# Helical recognition of a MarR family regulator

The binder covered a mostly helical surface of a MarR family transcriptional regulator from Mycobacteriales, where leucine and proline side chains lay among polar groups and arginines. It was a 78-residue minibinder that presented mainly its second and fourth helices to this surface.

Target: MPEVAHPSSAVRVEPAAAPGTTATARDSDPDLLSLANQLCFALYSTSRSMTAAYRPFLEQMHITYPQYLALLALWERPGMTMKELGEQLSLDYGTVSPLIQRLQAHGFVESVRRIHDRRAVELRATEAGVALQHQAREMIESVMEGVGYPIEHLIALRDQVNALGERLDAIAEARKEA

Starting binder: SAREAARRLSPYVSDPSGEELQVQFSWVRNARRRAGLPDDDPRAFAEFAALNGLPGVTLEVFRALRRIQNEEFLRAHR

Backbone model:
């Protein structure tokens, strides 16, 4: 059984209903407030547990988890601009630029001007940055072995989480139209 | 130098209030924006910081510290 523990509270726990709160729906329904809080906490804490599981390997690779995500993107699609990379990582320029600067300073990412358009600056993994793929594969294999789920279960879980995210984004989009 | 070499390792793995928190808060901010919530980044950051063991750290202080740490890191890796 995996242990999802956090030494300090990462979750808001509401002990009792505030005074003056009517409890008309509670007699016949599950506690929806508790269920919603548990779902939010489960997603949040699992994300932190995944990062923590990768951390010992990332330390040996001399990168952080956000830097690993940036490298994943650049391994799959070399030659993205800073804007394209920020969009893929869902990060504003003010957040992604320092992240990339650190990868460049450590020698894992470089900027290259396009041969036919010198105004376009592309980001690419260096030879050292590409070499990290081997360690990243070992990391993923080790963590997945430790988790012990069949691969099809992990794929289904990923798809369900992505689908939930799309539904949540649709709520926000509908709110902008109102 | 030996001091700068030691710093190359520290920002990657031992500063969860640094780069990782900066990225995590950026994702929280972007999710709030997508949800149509008011622009109250300082308040949102205060709550986020408390959940991550940094009660009382303001968004302004955090950003200043990150800028200084980033400049120091880049200087050490020239």
């Amino acid at each position: 059984m995996p242990e999802v523990a956090h030494p300090s509270s990462a979750v808001r726990v509401e002990p009792a209903a505030a005074p003056g709160t009517t409890a008309t729906a509670r007699d016949s329904d599950p506690d929806l407030l508790s269920l919603a809080n548990q779902l939010c906490f489960a997603l949040y804490s699992t994300s932190r547990s995944m990062t923590a599981a990768y951390r010992p390997f990332l330390e040996q690779m001399h990168i952080t988890y956000p830097q690993y995500l940036a490298l994943l993107a650049l391994w799959e699609r070399p030659g993205m601009t800073m804007k394209e990379l920020g969009e893929q990582l869902s990060l504003d320029y003010g957040t992604v630029s320092p992240l990339i600067q650190r990868l460049q300073a450590h020698g894992f990412v470089e900027s290259v001007r396009r041969i036919h358009d010198r105004r376009a600056v592309e980001l690419r993994a260096t030879e050292a940055g590409v070499a990290l793929q081997h360690q990243a594969r070992e990391m993923i294999e080790s963590v997945m072995e430790g988790v012990g789920y069949p691969i099809e279960h992990l794929i289904a879980l990923r798809d369900q989480v992505n689908a939930l995210g799309e539904r949540l984004d649709a709520i926000a989009e509908a709110r902008k139209e109102a | 130098s030996a001091r700068e070499a030691a710093r190359r390792l520290s920002p990657y793995v031992s500063d969860p209030s640094g780069e990782e928190l900066q990225v995590q808060f950026s994702w929280v901010r972007n999710a709030r924006r997508r949800a149509g919530l008011p622009d109250d980044d300082p308040r949102a950051f205060a709550e986020f910081a408390a959940l991550n063991g940094l009660p009382g750290v303001t968004l302004e202080v955090f950003r200043a510290l990150r800028r200084i740490q980033n400049e120091e890191f880049l200087r050490a890796h020239r």

Every structure and effect described here was computed, not measured. In each round, a script made three substitutions in the incumbent, the best binder so far. Because they came together, the explanations offered are inferences.

## Round 1: E19D, N30L, R34M

Binder Glu19 hydrogen-bonded to target Thr64 and Gln67, lay against Leu99 and formed a salt bridge with Arg102. Binder Asn30 bonded to the backbone of target Ser90, and binder Arg34 paired with target Asp169.

The variant's predicted interface was far worse than the incumbent's, with no reliable placement on the target. Aspartate's shorter reach may have strained the network at position 19, while the two nonpolar replacements could not reproduce the old polar bonds.

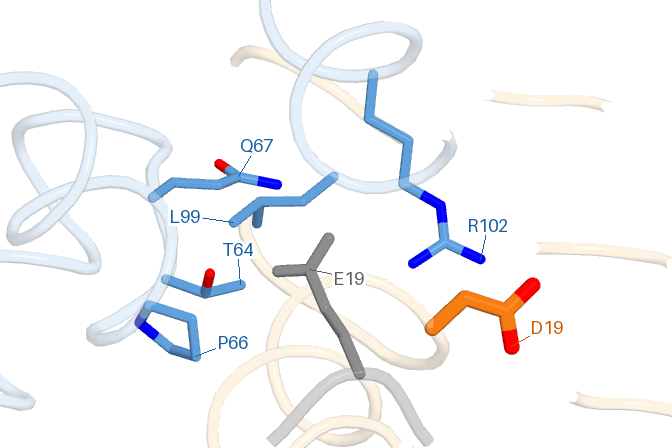
E19D overlaid on the earlier pose near target Thr64, Gln67 and Arg102, with the old side chain gray, the new one orange and target residues blue. Here and below, any dashes link polar atoms that lie close in one sampled model; only those that persist from model to model count as bonds in the text.

## Round 2: P16A, N30R, R66F

Binder Pro16 had no lasting target contact, Asn30 bonded to the target's Ser90 backbone, and binder Arg66 sat near the like-charged target Arg102.

The predicted verdict on binding was an improvement, making this the incumbent. Arg30 both bonded to and rested on Ser90, Ala16 grazed target Thr64, and Phe66 had no steady partner. Relief of charge repulsion and fuller contact with Ser90 plausibly outweighed the lost packing of binder Glu19 and Leu74 on target Thr64 and Gln101, respectively.

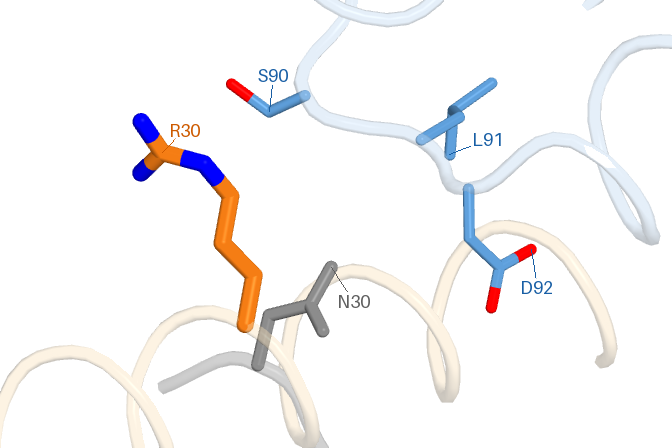
N30R beside target Ser90, Leu91 and Asp92.

## Round 3: L9Y, Y12W, E19Q

Leu9 and Tyr12, in the binder's first helix, had no persistent contact with the target. Glu19 linked target Thr64, Gln67 and Arg102.

With these swapped in, the design was predicted to be a far weaker binder, and its position became uncertain. Glutamine retained glutamate's length but lacked the charge for a salt bridge. The larger aromatics may also have disturbed the binder's own packing.

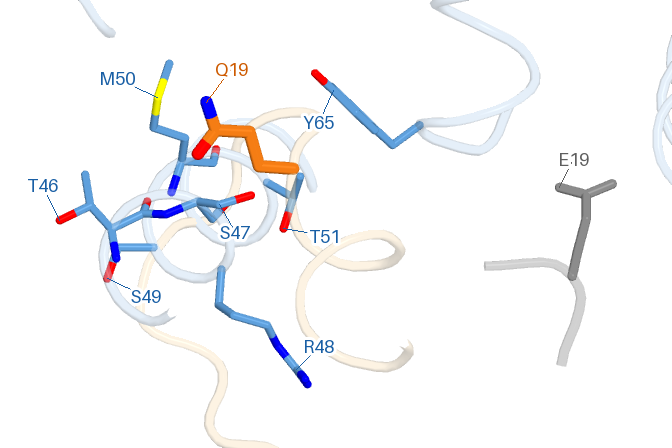
E19Q overlaid on the earlier pose, with target Arg48, Thr51 and Tyr65.

## Round 4: Y12R, D15N, E19M

Binder Asp15 and Glu19 both formed salt bridges with target Arg102, whereas Tyr12 lacked a regular partner.

Modelled binding deteriorated sharply, and no dependable complex emerged. Removing both carboxylates probably left Arg102 without its countercharges, and methionine could not replace the hydrogen bonds to target Thr64 and Gln67.

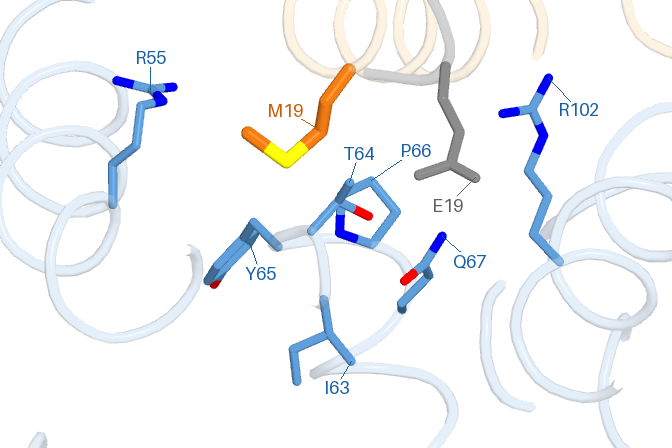
E19M overlaid on the earlier pose near target Thr64, Gln67 and Arg102.

## Round 5: L9I, L51F, L54G

Binder Leu51, in the third helix, made a backbone hydrogen bond to target Tyr44. Leu9 and the loop residue Leu54 made no sustained target contact.

The computed interface fell far below the incumbent's, without a credible binding geometry. The contacts did not explain this, since a backbone bond can survive a side-chain change. Altered core packing or a looser glycine loop may have unsettled the fold.

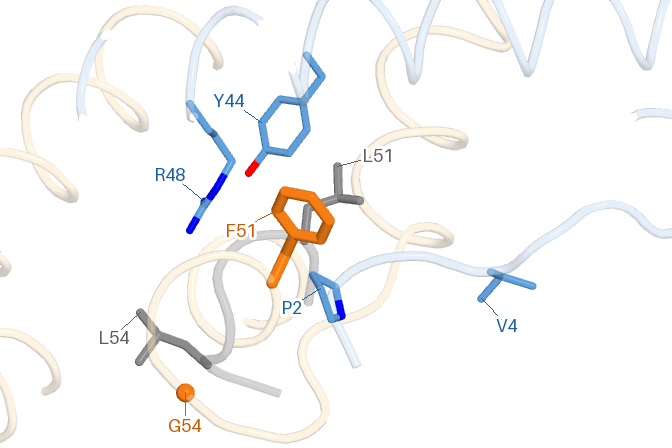
L51F and L54G with target Tyr44 and Arg48.

## Round 6: W27M, F73Q, H77Y

Binder Trp27 lay against target Leu69, Ser90 and Leu91 and bonded to the backbone of Leu89 and Ser90. Binder Phe73 covered target Arg102 and Ala105, and His77 also met Ala105.

The verdict was a decline in predicted binding. Met27 only brushed Leu91, and Gln73 scarcely reached Arg102 and target His106. Tyr77 gained packing and a hydrogen bond with His106, but these and gains elsewhere apparently could not repay the loss of two broad aromatic surfaces.

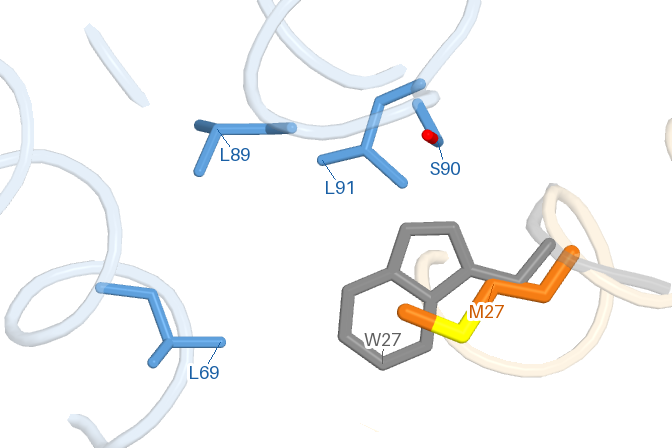
W27M near target Leu69, Leu89, Ser90 and Leu91.

## Round 7: A5N, L9Q, E20Q

Binder Glu20 paired with target Arg55 and rested on target Pro66. Neither Ala5 nor Leu9 engaged the target consistently.

These substitutions gave a much weaker binder in the prediction, with no well-defined pose. Neutralizing Glu20 would forfeit its salt bridge. However, every variant so far that altered Leu9 had fared very badly, so damage within the binder was also plausible.

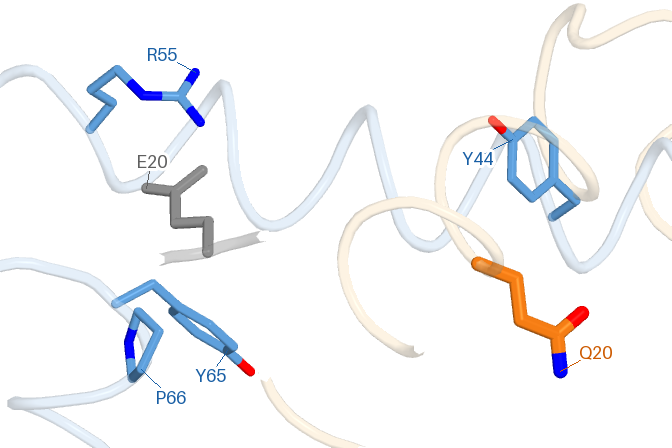
E20Q overlaid on the earlier pose near target Arg55 and Pro66.

## Round 8: A35H, G36D, L74Q

All three binder residues made marginal contacts: Ala35 with target Ala172 and Lys176, Gly36 with Lys176, and Leu74 with target Gln101.

Expected binding dropped steeply, and the binder could not be placed with confidence. Such light contacts offered little explanation. Gly36 followed the second helix directly, where a turn may need backbone angles that glycine adopts most easily.

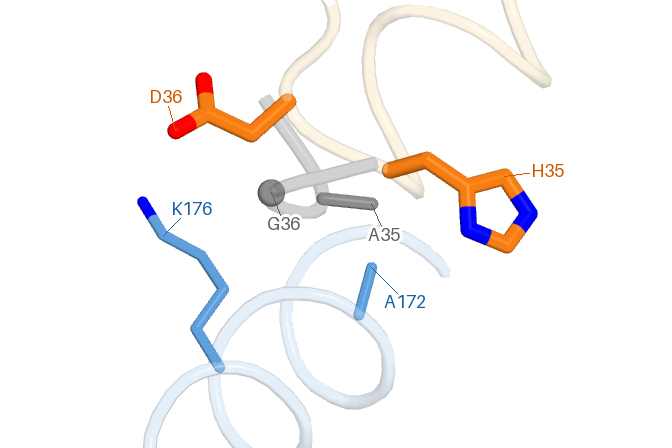
A35H and G36D overlaid on the earlier pose beside target Ala172 and Lys176.

## Round 9: S10Q, Q22H, V28E

Binder Gln22 skimmed target Thr95, while Ser10 and Val28 had no stable contact with the target.

The predicted interface surpassed the incumbent's, and all three substitutions were carried forward. His22 still only skimmed Thr95, and Gln10 and Glu28 found no partner. Elsewhere, binder Glu19 regained packing on target Thr64, and binder Asn70 and Leu74 engaged target Gln101. The benefit seemed indirect, perhaps because glutamine and glutamate suit helices better than serine and valine.

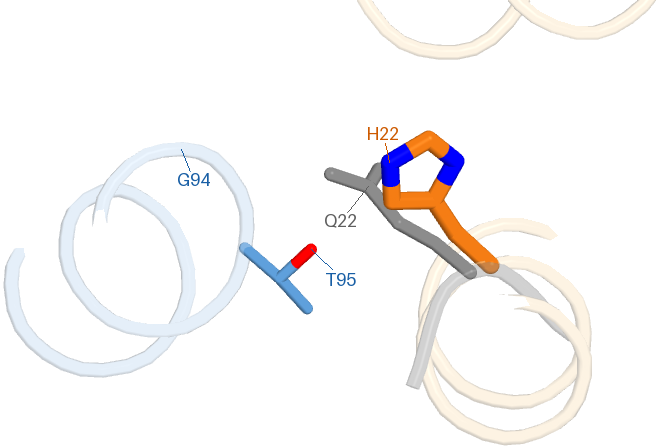
Q22H beside target Gly94 and Thr95.

## Round 10: L37R, Q69R, H77R

Binder His77 rested on target Ala105, Gln69 lightly touched target Arg102, and the loop residue Leu37 had no steady partner.

Binding was judged worse in the model. The arginines kept much the same contacts, and binder Asp15 gained a salt bridge to Arg102. However, binder Ser26 lost its packing on target Thr95, and Asn70 its bond to target Gln101. Extra positive charge near Arg102 may have disturbed the fit.

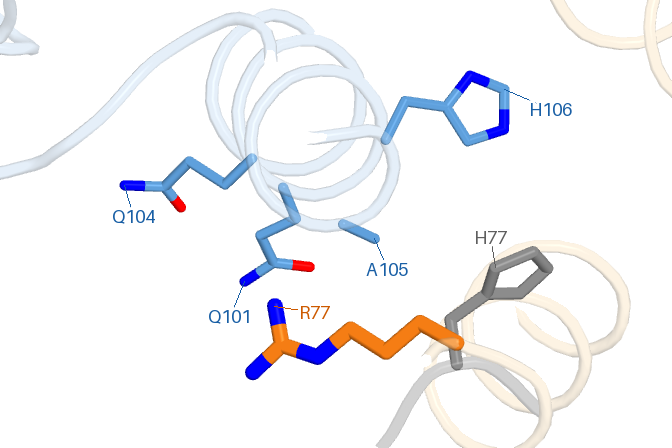
H77R near target Gln101, Ala105 and His106.

## Round 11: A16T, E19T, N52Q

Binder Ala16 grazed target Thr64, Glu19 bridged Thr64, Gln67 and Arg102, and binder Asn52 hydrogen-bonded to target Arg48.

The exchange left a far weaker predicted binder with no trustworthy orientation. Threonine was probably too short for the network at position 19 and lacked its charge. Two β-branched residues might also have destabilized the second helix.

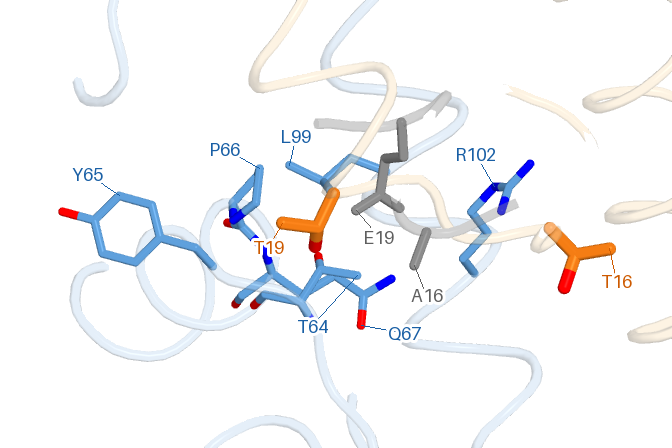
E19T and A16T overlaid on the earlier pose near target Thr64, Gln67 and Arg102.

## Round 12: S17E, R29M, N70Q

Binder Asn70 hydrogen-bonded to target Gln101, Arg29 made glancing contact with target Asp92, and Ser17 had no lasting partner.

Computed binding improved, and the variant became the incumbent. Gln70 bonded to both Gln101 and Arg102 and lay against target Pro98, suggesting that its extra methylene supplied useful reach. Glu17 and Met29 made no steady contacts. Arg102 also gained packing from binder Glu19 and a backbone hydrogen bond with binder Asp15.

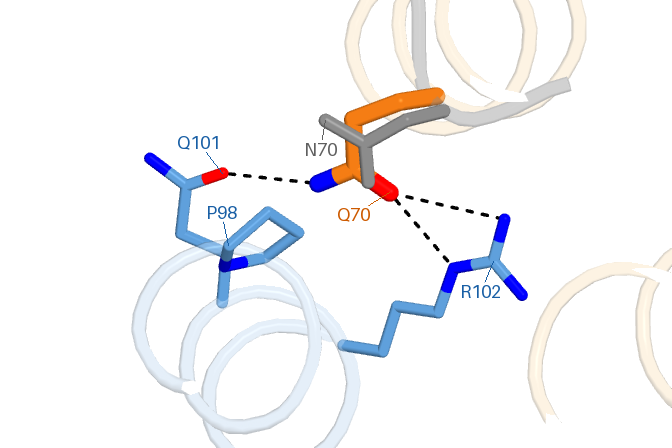
N70Q among target Pro98, Gln101 and Arg102.

## Round 13: E20W, W27Y, G36W

Binder Glu20 paired with target Arg55 and packed against Thr64 and Pro66. Binder Trp27 covered target Leu69, Ser90 and Leu91, and Gly36 just reached target Lys176.

The modelled interface was far poorer than the incumbent's, and no convincing arrangement was found. Trp20 could not form the salt bridge, tyrosine offered a smaller ring with a differently placed hydrogen-bond donor, and Trp36 may have strained the loop.

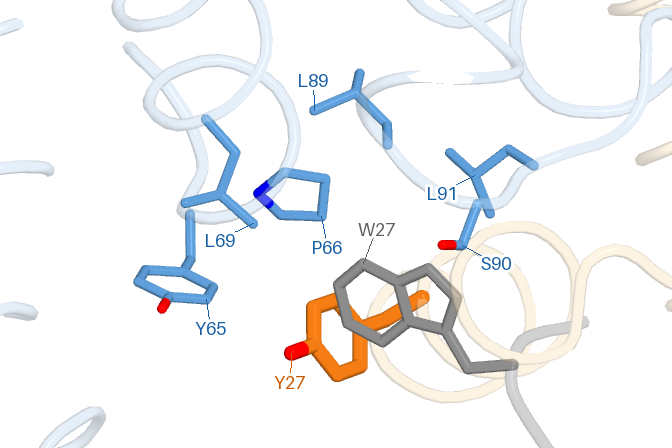
W27Y overlaid on the earlier pose near target Leu69, Leu89 and Leu91.

## Round 14: H22K, F66W, L74I

In the incumbent, binder His22, Phe66 and Leu74 rested on target Thr95, Pro98 and Gln101, respectively.

The prediction was for worse binding. Lys22 hydrogen-bonded to Thr95 in place of packing, and Trp66 extended onto target Arg102. Ile74 hardly met Gln101, and binder Glu20 lost its packing on target Thr64. The new contacts apparently did not compensate for a looser fit elsewhere.

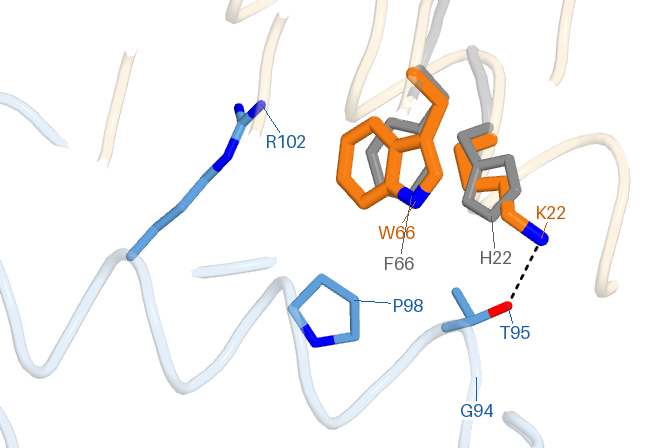
F66W and H22K near target Thr95, Pro98 and Arg102.

## Round 15: E19L, W27L, F73D

Binder Glu19 held target Thr64, Gln67 and Arg102, while Trp27 occupied the patch around target Leu69 and Leu91. Binder Phe73 spanned target Arg102, Ala105 and His106.

With these replacements the design was expected to bind far more weakly, and its docking was unresolved. Leucine could supply neither glutamate's polar bonds nor tryptophan's breadth. Asp73 might have attracted Arg102, but it sacrificed the ring's packing surface.

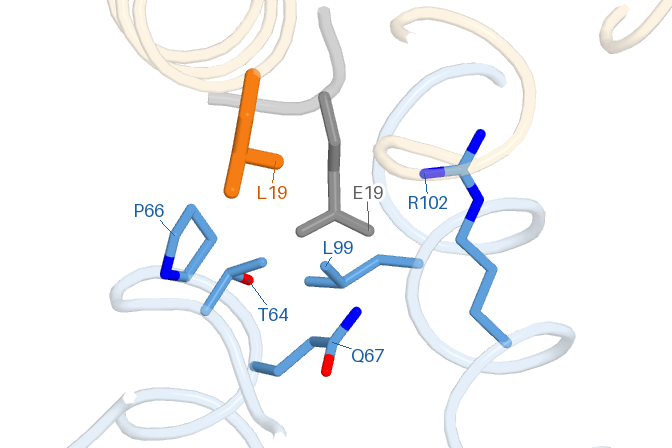
E19L overlaid on the earlier pose near target Thr64, Gln67 and Arg102.

## Round 16: A16V, V23L, A35E

Binder Val23 nestled against target Pro66 and Leu91. Ala16 lightly touched target Thr64, as Ala35 did target Ala172 and Lys176.

Predicted binding deteriorated greatly. Leu23 kept the same partners, Val16 packed on Thr64, and Glu35 packed on Ala172. Contacts around target Arg102 rearranged, with both gains and losses, and binder Glu20 lost its packing on Thr64. Larger side chains may have shifted the helix, although the contacts did not account for so large a decline.

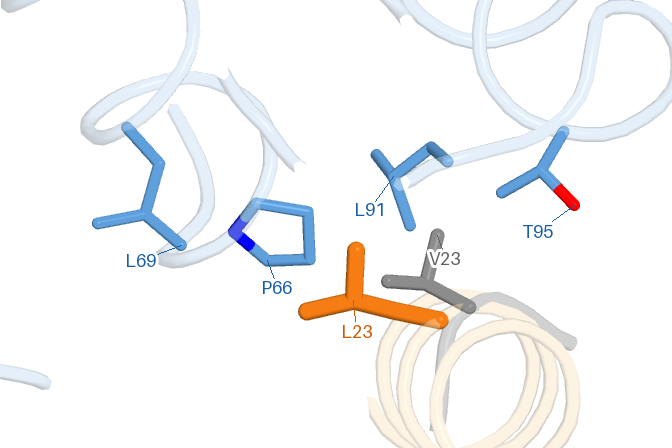
V23L near target Pro66, Leu69 and Leu91.

## What the predictions favored

The best design came from round 12 and also carried the substitutions of rounds 2 and 9. Its interface was predicted with confidence and ranked far above that of the starting binder.

Final binder: SAREAARRLQPYVSDAEGEELHVQFSWEMRARRRAGLPDDDPRAFAEFAALNGLPGVTLEVFRALFRIQQEEFLRAHR

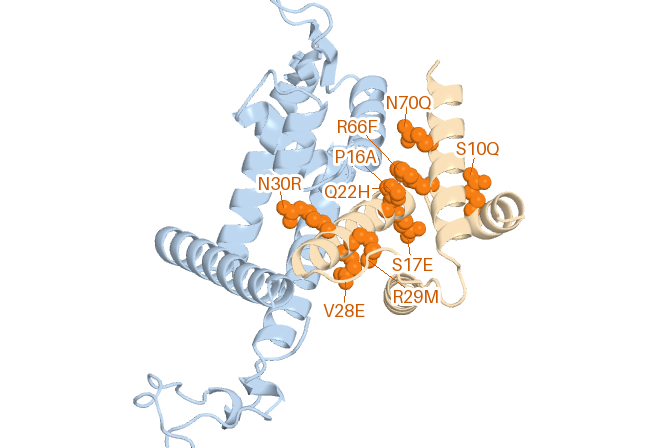
The final complex, with the target pale blue, the binder pale orange and side chains that differ from the start as orange spheres.

The predictions favored a long acidic side chain at binder position 19, joining target Thr64, Gln67 and Arg102. All five replacements accompanied large declines, although none was tested alone. Binder Glu20 and Arg34 supplied further salt bridges, to target Arg55 and Asp169.

Around the target's leucines, the preferred design used compact Val23 and broad Trp27, which also bonded to the target's Leu89 backbone, with Arg30 resting on target Ser90. On the binder's fourth helix, Phe66, Phe73, Leu74 and His77 covered the stretch from target Pro98 to His106, while the long, neutral Gln70 bonded to Gln101 and Arg102.

The changes to avoid, on these predictions, were removing the interface acids, shrinking the aromatics at binder positions 27 and 73, placing positive charge near target Arg102, and enlarging positions 16, 23 and 35 together. Binder Leu9, Leu54 and Gly36 also appeared safer left alone, despite making little or no contact with the target.